The target was the Killer protein of an Acidobacteriota bacterium, or possibly one domain of it.

Target sequence: MGNDSSFKHKGLRGFFETNSKRGIPPELSTRLRDRLDVIDAASTLEDIALPHFGLHELKGRRAGTWAVKVNKNWRLTFIFADGDASDVDFEDYH

The binder was a 78-residue helical minibinder with this starting sequence: MDIEELREEVERFIEKVKRLMEKYGPDDAEDRSDFKAFIDVLKEIAEIDDAEEIDRSFRRLQFQFKIFMKFLLARLAR

Folding the sequences together gives this model.
Amino acid sequence: MGNDSSFKHKGLRGFFETNSKRGIPPELSTRLRDRLDVIDAASTLEDIALPHFGLHELKGRRAGTWAVKVNKNWRLTFIFADGDASDVDFEDYH
Amino acid sequence: MDIEELREEVERFIEKVKRLMEKYGPDDAEDRSDFKAFIDVLKEIAEIDDAEEIDRSFRRLQFQFKIFMKFLLARLAR
């Protein structure tokens, strides 16, 4: 993500690149920014493993995808390899 | 520093985090949950039986908490 990162969520790309809140819940913008900034700066998964992020790998068909909690209803998901996040998506738990 | 001194430092920091939680967290369930996540990890660190591992884990956790507090305080200042 610290380079030309791959985003699956269109609103999230605009938010990361231009700070446009179009397509994201505006009440979550600060929590999203904080998490995206940490993920973008990370060299290893340990750099993302802050306790309140709840970093974990998804199971089953989604093995290889990592998730961080944004709030009780929303999470960020991504692939992380060689210091780069890709396929970054923003999902409702529902 | 010996393991007992390190454990005492961890316990003092837990109490600091609890005070900050009551000061900044009472109005938001997500913020309180964030604070509790740090407290839970600190409690695990205090139970480690290796002084170097306690020290390393504690210093990393303190840095992570500083980052968390910076983001929280910036949000609340708006």

The target site combined a largely charged helical surface (T30, R31, D34, R35 and V38), a stretch containing E46 and A49 through H52, and an edge formed by K69, N71 and K72. The binder faced it with its second and third helices. All structures and binding effects described here, however plausible, were computed and not measured.

The first mutant, L20K/R75A, reduced predicted binding. Binder R75 had rested against target T30, close to the like charge of R31, and alanine kept the contact without that repulsion. However, binder R60 lost a hydrogen bond to the backbone of target E46. Position 20, in the first helix, made no steady target contact, so any harm from lysine was probably indirect, perhaps through the binder's fold. The starting design remained the parent sequence.

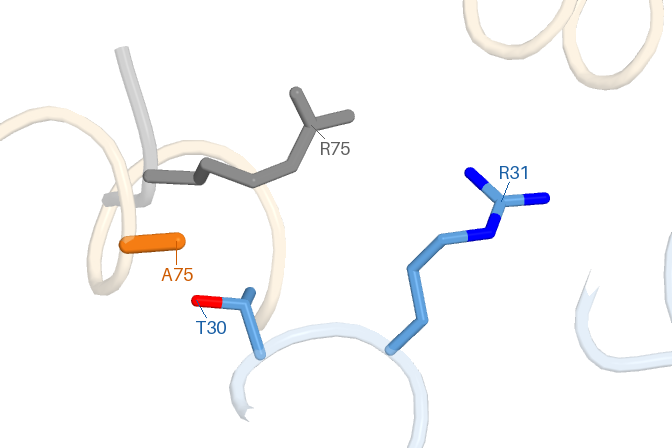
R75A near target T30 and R31, with the old side chain in gray, the new one in orange and target residues in blue. Throughout, dashed lines are the polar contacts of just the one model drawn; the description keeps to bonds found in a majority of the models.

With E30D/D34Y, predicted binding fell sharply, and no reliable complex emerged. In the parent sequence, binder E30 touched target N71 and hydrogen-bonded to the K72 backbone, while binder D34 formed a salt bridge with target R31 and lay against H52. Replacing that small anion with a bulky, neutral ring was a plausible cause, although the substitutions were not tested separately.

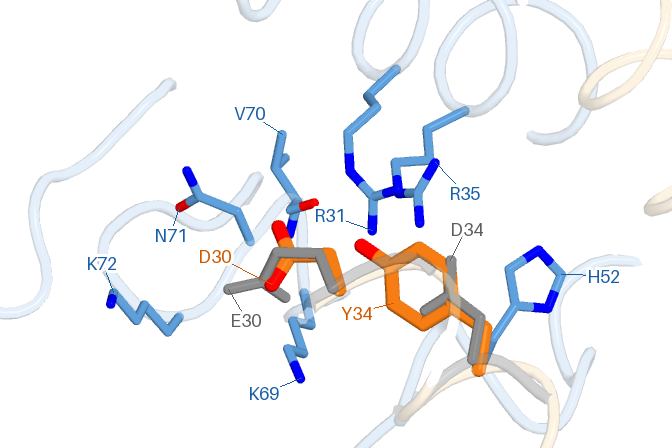
E30D/D34Y laid onto the parent pose, near target R31, R35, H52, K69, N71 and K72.

D34A/I67Y also greatly reduced predicted binding and left the binder's placement uncertain. Alanine at binder position 34 could not pair with target R31. On the third helix, tyrosine replaced an isoleucine that had made a hydrophobic contact with target L50. Lost charge, added bulk or both might have been responsible.

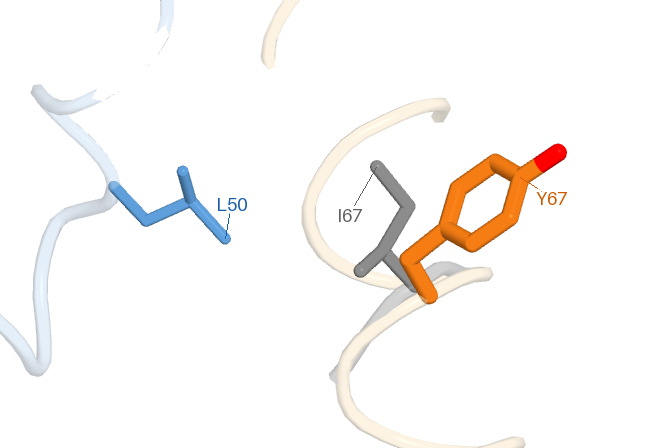
I67Y laid onto the parent pose, beside target L50.

A large predicted loss followed D34N/F68L/F71Y/R75K, again without a dependable structure. Asparagine preserved the shape of binder D34 but not its charge. The other substitutions altered the binder residues that had met target H52 (F68), D34 and V38 (F71), and T30 (R75). Each was conservative by the usual standards, yet the combination was not tolerated.

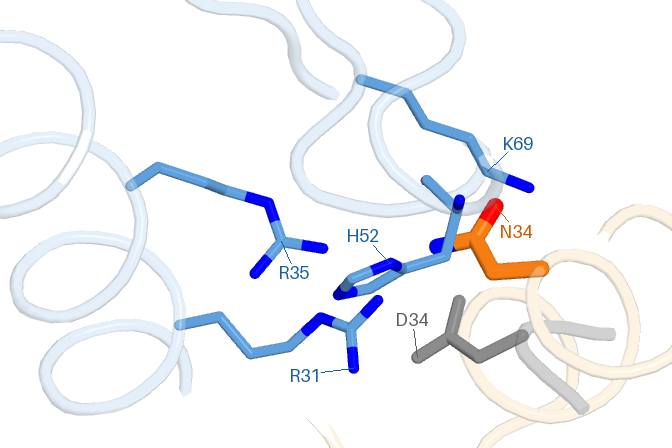
D34N laid onto the parent pose, among target R31, R35, H52 and K69.

F71Q/R78Q improved predicted binding. Binder F71 had lain against target D34 and V38. Glutamine gave up the V38 contact but stayed against D34 and hydrogen-bonded to its backbone, suggesting that an amide suited this partly polar surface. At the binder's C terminus, R78 had only grazed target T30, and Q78 made no steady contact. This mutant became the parent sequence.

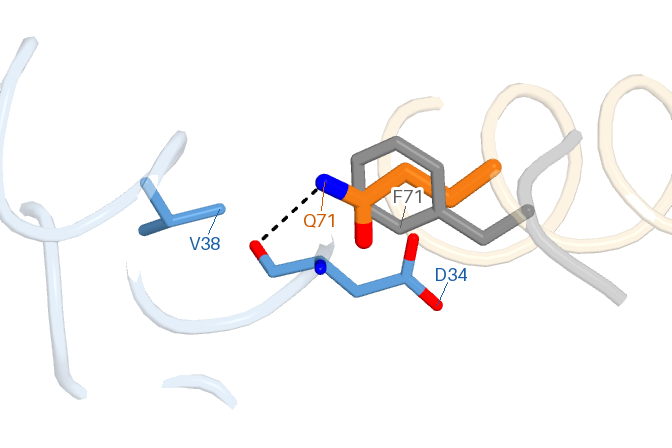
F71Q beside target D34 and V38.

Predicted binding was greatly reduced by Q71E/R75Y, for which no trustworthy pose was found. Glutamate cannot donate a side-chain hydrogen bond as glutamine can, and it would have brought a negative charge close to target D34. Tyrosine also put a rigid ring where binder R75 had touched target T30, so the blame could not be assigned to either alone.

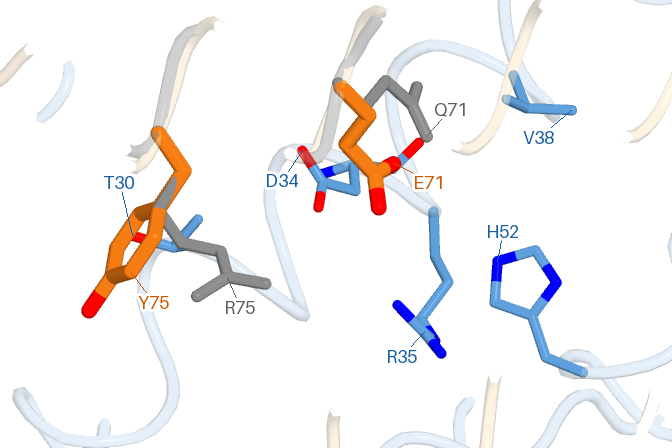
Q71E/R75Y laid onto the parent pose, near target T30, D34, R35, V38 and H52.

The mutant E30D/F38Y improved predicted binding and was carried forward. Binder Y38 retained the ring contacts with target P51 and H52 and added a hydrogen bond to H52, a likely benefit of its hydroxyl group. The shorter D30 still reached target N71 and the K72 backbone, and binder S33 gained a hydrogen bond to target K69. That E30D was tolerated here pointed to D34Y as the likelier problem in the earlier pair.

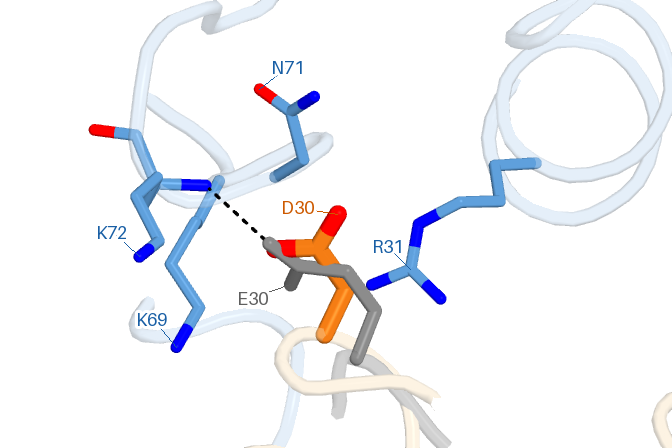
E30D near target R31, K69, N71 and K72.

Y38F/Q64L/F68L/Q78Y reduced predicted binding severely, and the complex could not be modelled with confidence. It removed the hydroxyl of binder Y38, the amide of Q64 that bonded to the target A49 backbone, and the F68 ring beside target H52. Binder Q78 had scarcely reached the target. Together, the first three substitutions probably undermined the fit around target A49 through H52.

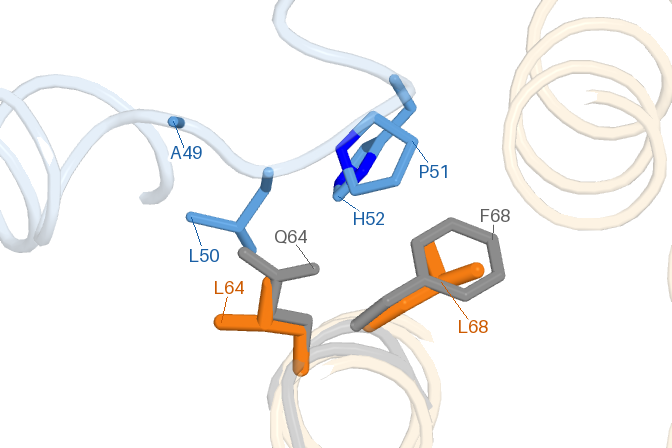
Q64L/F68L beside target A49, L50, P51 and H52.

R7K/S33D/S57K/R75A improved predicted binding and supplied the next parent sequence. Binder positions 7 and 57 had no steady target contact before or after. D33 only brushed target K69 and K72, giving up the serine's hydrogen bond but placing an anion near two lysines, while A75 removed a cation near target R31 and barely reached T30. Binder R60 regained its hydrogen bond to the target E46 backbone, and binder D30 lost its bond to K72. Better charge matching was a reasonable explanation, and the result cast suspicion on L20K in the first mutant.

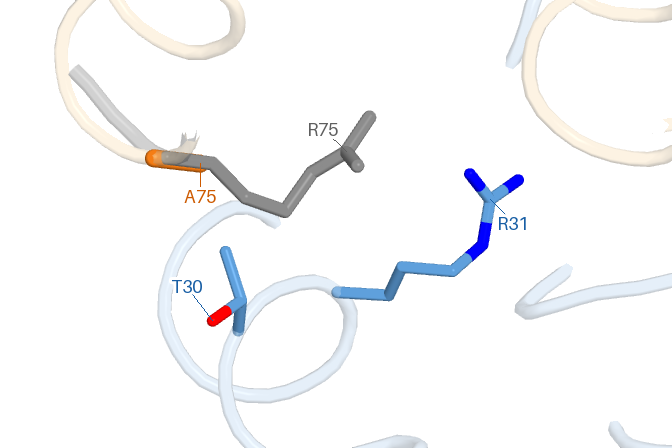
R75A beside target T30 and R31.

Predicted binding improved again with K16E/D31M. Binder position 16 remained away from the interface. Methionine surrendered the salt bridge from binder D31 to target R31, and the R60 backbone hydrogen bond was lost as well. Meanwhile, binder D34 gained a salt bridge to target R35, so that one carboxylate engaged two arginines. This may have outweighed the losses, though the contacts did not fully explain the gain. Both substitutions entered the parent sequence.

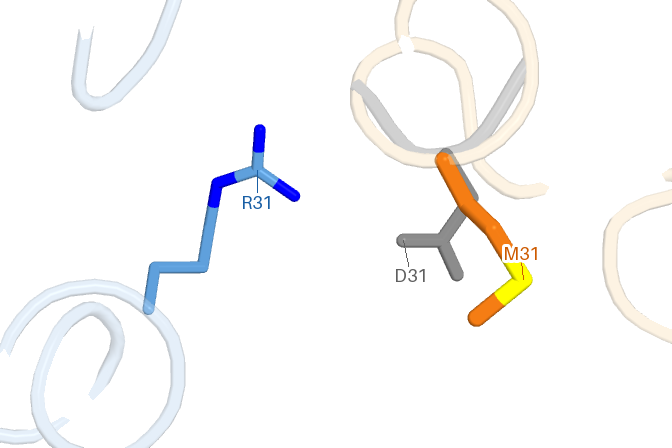
D31M beside target R31.

D30T/I67M reduced predicted binding. Binder D30 by now rested against target R31, and threonine kept that contact without the complementary charge. Methionine failed to maintain the contact of binder I67 with target L50, and binder Q64 also lost touch with L50. Although R60 recovered its backbone hydrogen bond, the binder lost its salt bridge to target R35 and the hydrogen bond from Q71, suggesting a wider loosening.

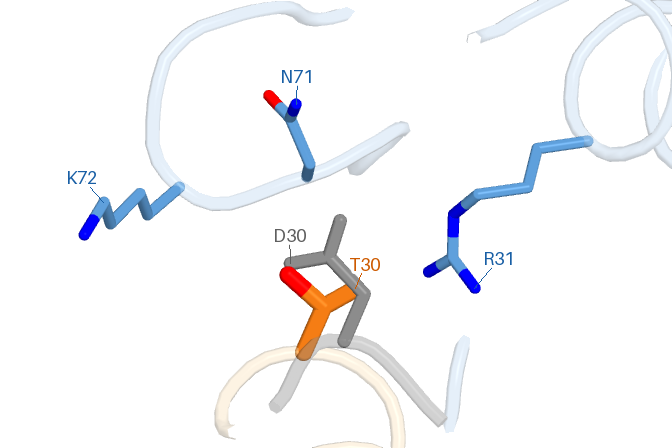
D30T near target R31, N71 and K72.

R60Y/Q64L likewise lowered predicted binding. Binder R60 had formed a salt bridge with target E46, which tyrosine hardly touched. Leucine at binder position 64 still met target L50 and P51 but could not hydrogen-bond to the A49 backbone. The R35 salt bridge and the Q71 hydrogen bond also disappeared. Hydrophobic contact apparently did not compensate for these polar interactions.

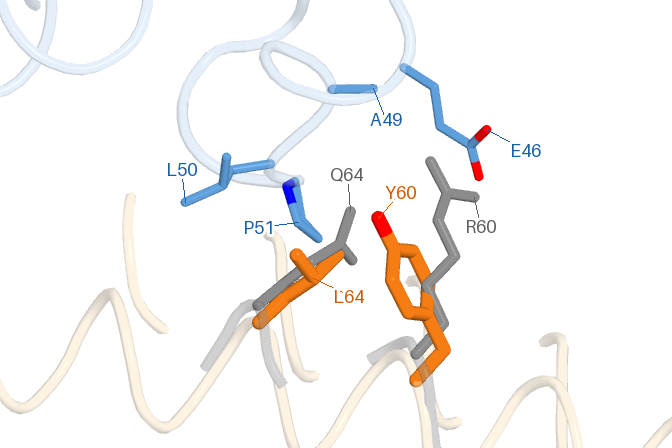
R60Y/Q64L beside target E46, A49, L50 and P51.

For D33L/R60K/F68V/Q71G, the reduction in predicted binding was large. Binder K60 preserved the salt bridge to target E46, and V68 still touched H52, but L33 made no steady contact. Glycine, a poor helix former, lost the hydrogen bond of binder Q71 and only skimmed target T30 and D34. The interactions with target R35 and the A49 backbone were also lost. Several modest defects had probably accumulated.

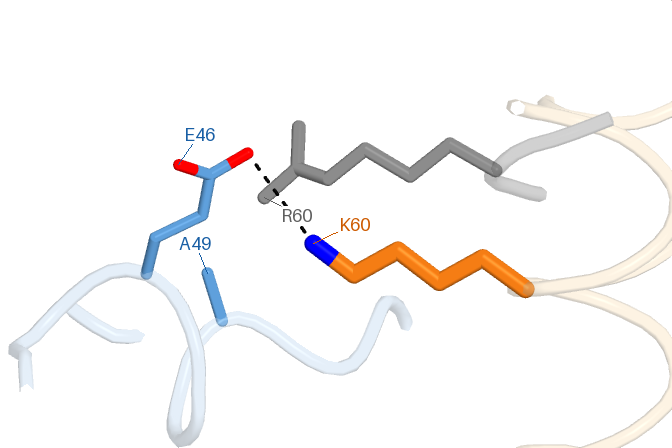
R60K near target E46 and A49.

D34F/Q64L/I67L/F68L cut predicted binding drastically and yielded no credible pose. Phenylalanine removed the binder carboxylate that paired with target R31 and R35, while the three leucines reshaped the face that met target A49 through H52. Making the interface more hydrophobic evidently could not replace its specific pairings.

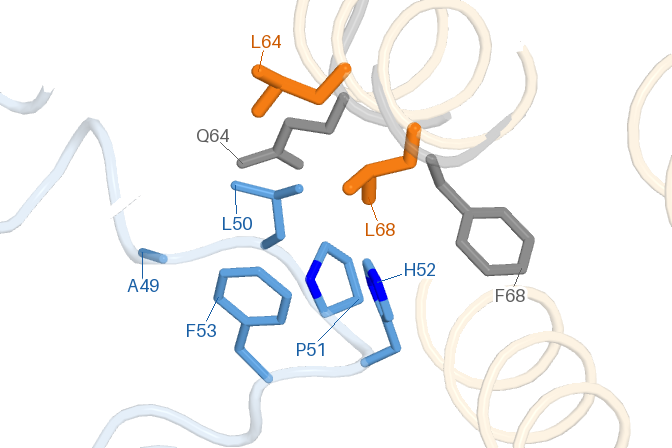
Q64L/F68L laid onto the parent pose, beside target A49 through F53.

D34S/R60I greatly reduced predicted binding as well. Binder S34 still touched target H52 but formed neither arginine salt bridge, and I60 made no steady contact in place of the bridge to target E46. Binder A37 lost contact with H52, and D30 shifted from target R31 to the K72 backbone. The loss of charge pairs on both helices was the simplest explanation.

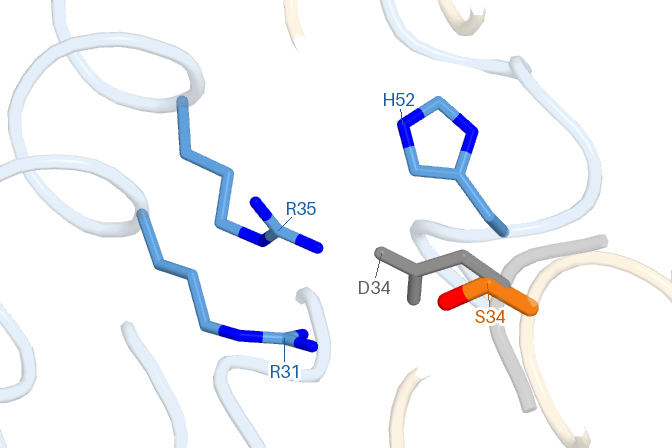
D34S among target R31, R35 and H52.

Predicted binding was reduced with D33Q/F68P. Binder Q33 barely reached target K69, and P68 remained against H52, but proline lacks a backbone NH and tends to distort a helix. Consistent with a shift of the third helix, binder I67 made new contacts with target D34 and H52, and Q71 with R31. These came with the loss of the R35 salt bridge and the hydrogen bond to the A49 backbone.

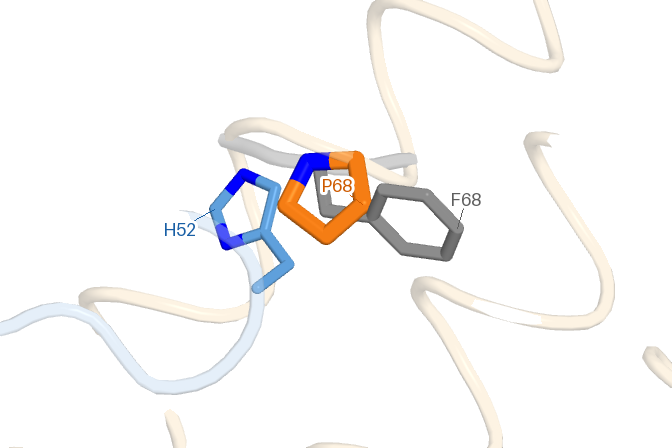
F68P beside target H52, with the parent binder laid onto the new pose.

D30E/V41S/R60Q/Q71E produced a large reduction in predicted binding. Binder E30 formed a salt bridge with target R31 and reached N71 and K72, while E71 paired with target R35 but sat near the like charge of target D34. Binder D34 lost both arginines and turned to target K69. In addition, S41 largely gave up the valine's contact with target P51, and Q60 no longer engaged E46. The new salt bridges seemed to displace existing ones while the rest of the interface weakened.

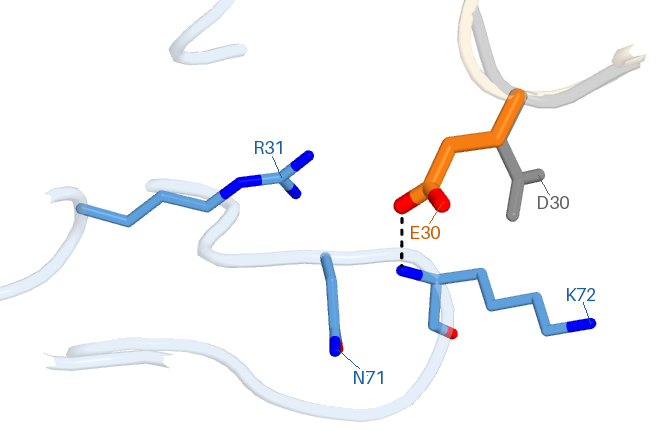
D30E near target R31, N71 and K72, with the parent binder laid onto the new pose.

The best design was therefore the parent sequence established by K16E/D31M. It carried R7K/K16E/E30D/D31M/S33D/F38Y/S57K/F71Q/R75A/R78Q relative to the start, with greatly improved predicted binding and a confidently modelled interface.

Final sequence: MDIEELKEEVERFIEEVKRLMEKYGPDDADMRDDFKAYIDVLKEIAEIDDAEEIDRKFRRLQFQFKIFMKQLLAALAQ

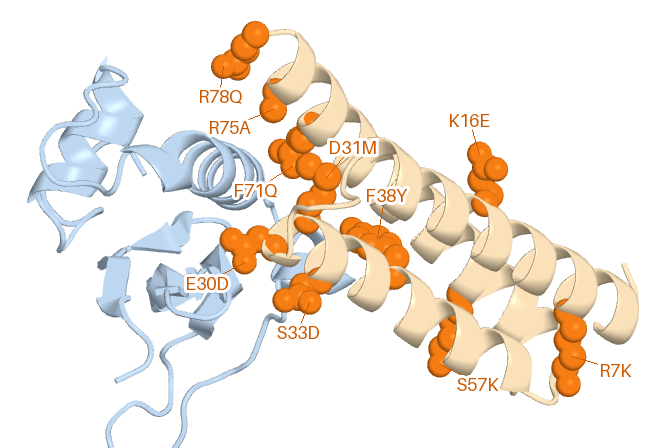
The final complex, with the target in pale blue, the binder in pale orange and side chains that differ from the start as orange spheres.

For this target, the predictions favored a binder that surrounded P51 and H52 with close contacts and supported them with charge pairs. Binder A37, V41, L61, I67 and F68 provided nonpolar surface against target L50 through H52, and tyrosine at binder position 38 added a hydrogen bond to H52. Aspartate was favored at binder position 34, between target R31 and R35, and arginine at position 60, opposite target E46. Glutamines at binder positions 64 and 71 supplied hydrogen bonds to the backbone of target A49 and D34. At the rim, the favored design had aspartates at positions 30 and 33 and alanine at 75, and it did without a salt bridge from position 31.

The predictions disfavored removing the charge of binder D34, replacing R60 or I67, exchanging Q64 for leucine, giving up the F68 ring, or placing an acid at position 71. Because every mutant combined substitutions, these preferences remained inferences, best supported where the same change in chemistry repeatedly accompanied reduced predicted binding.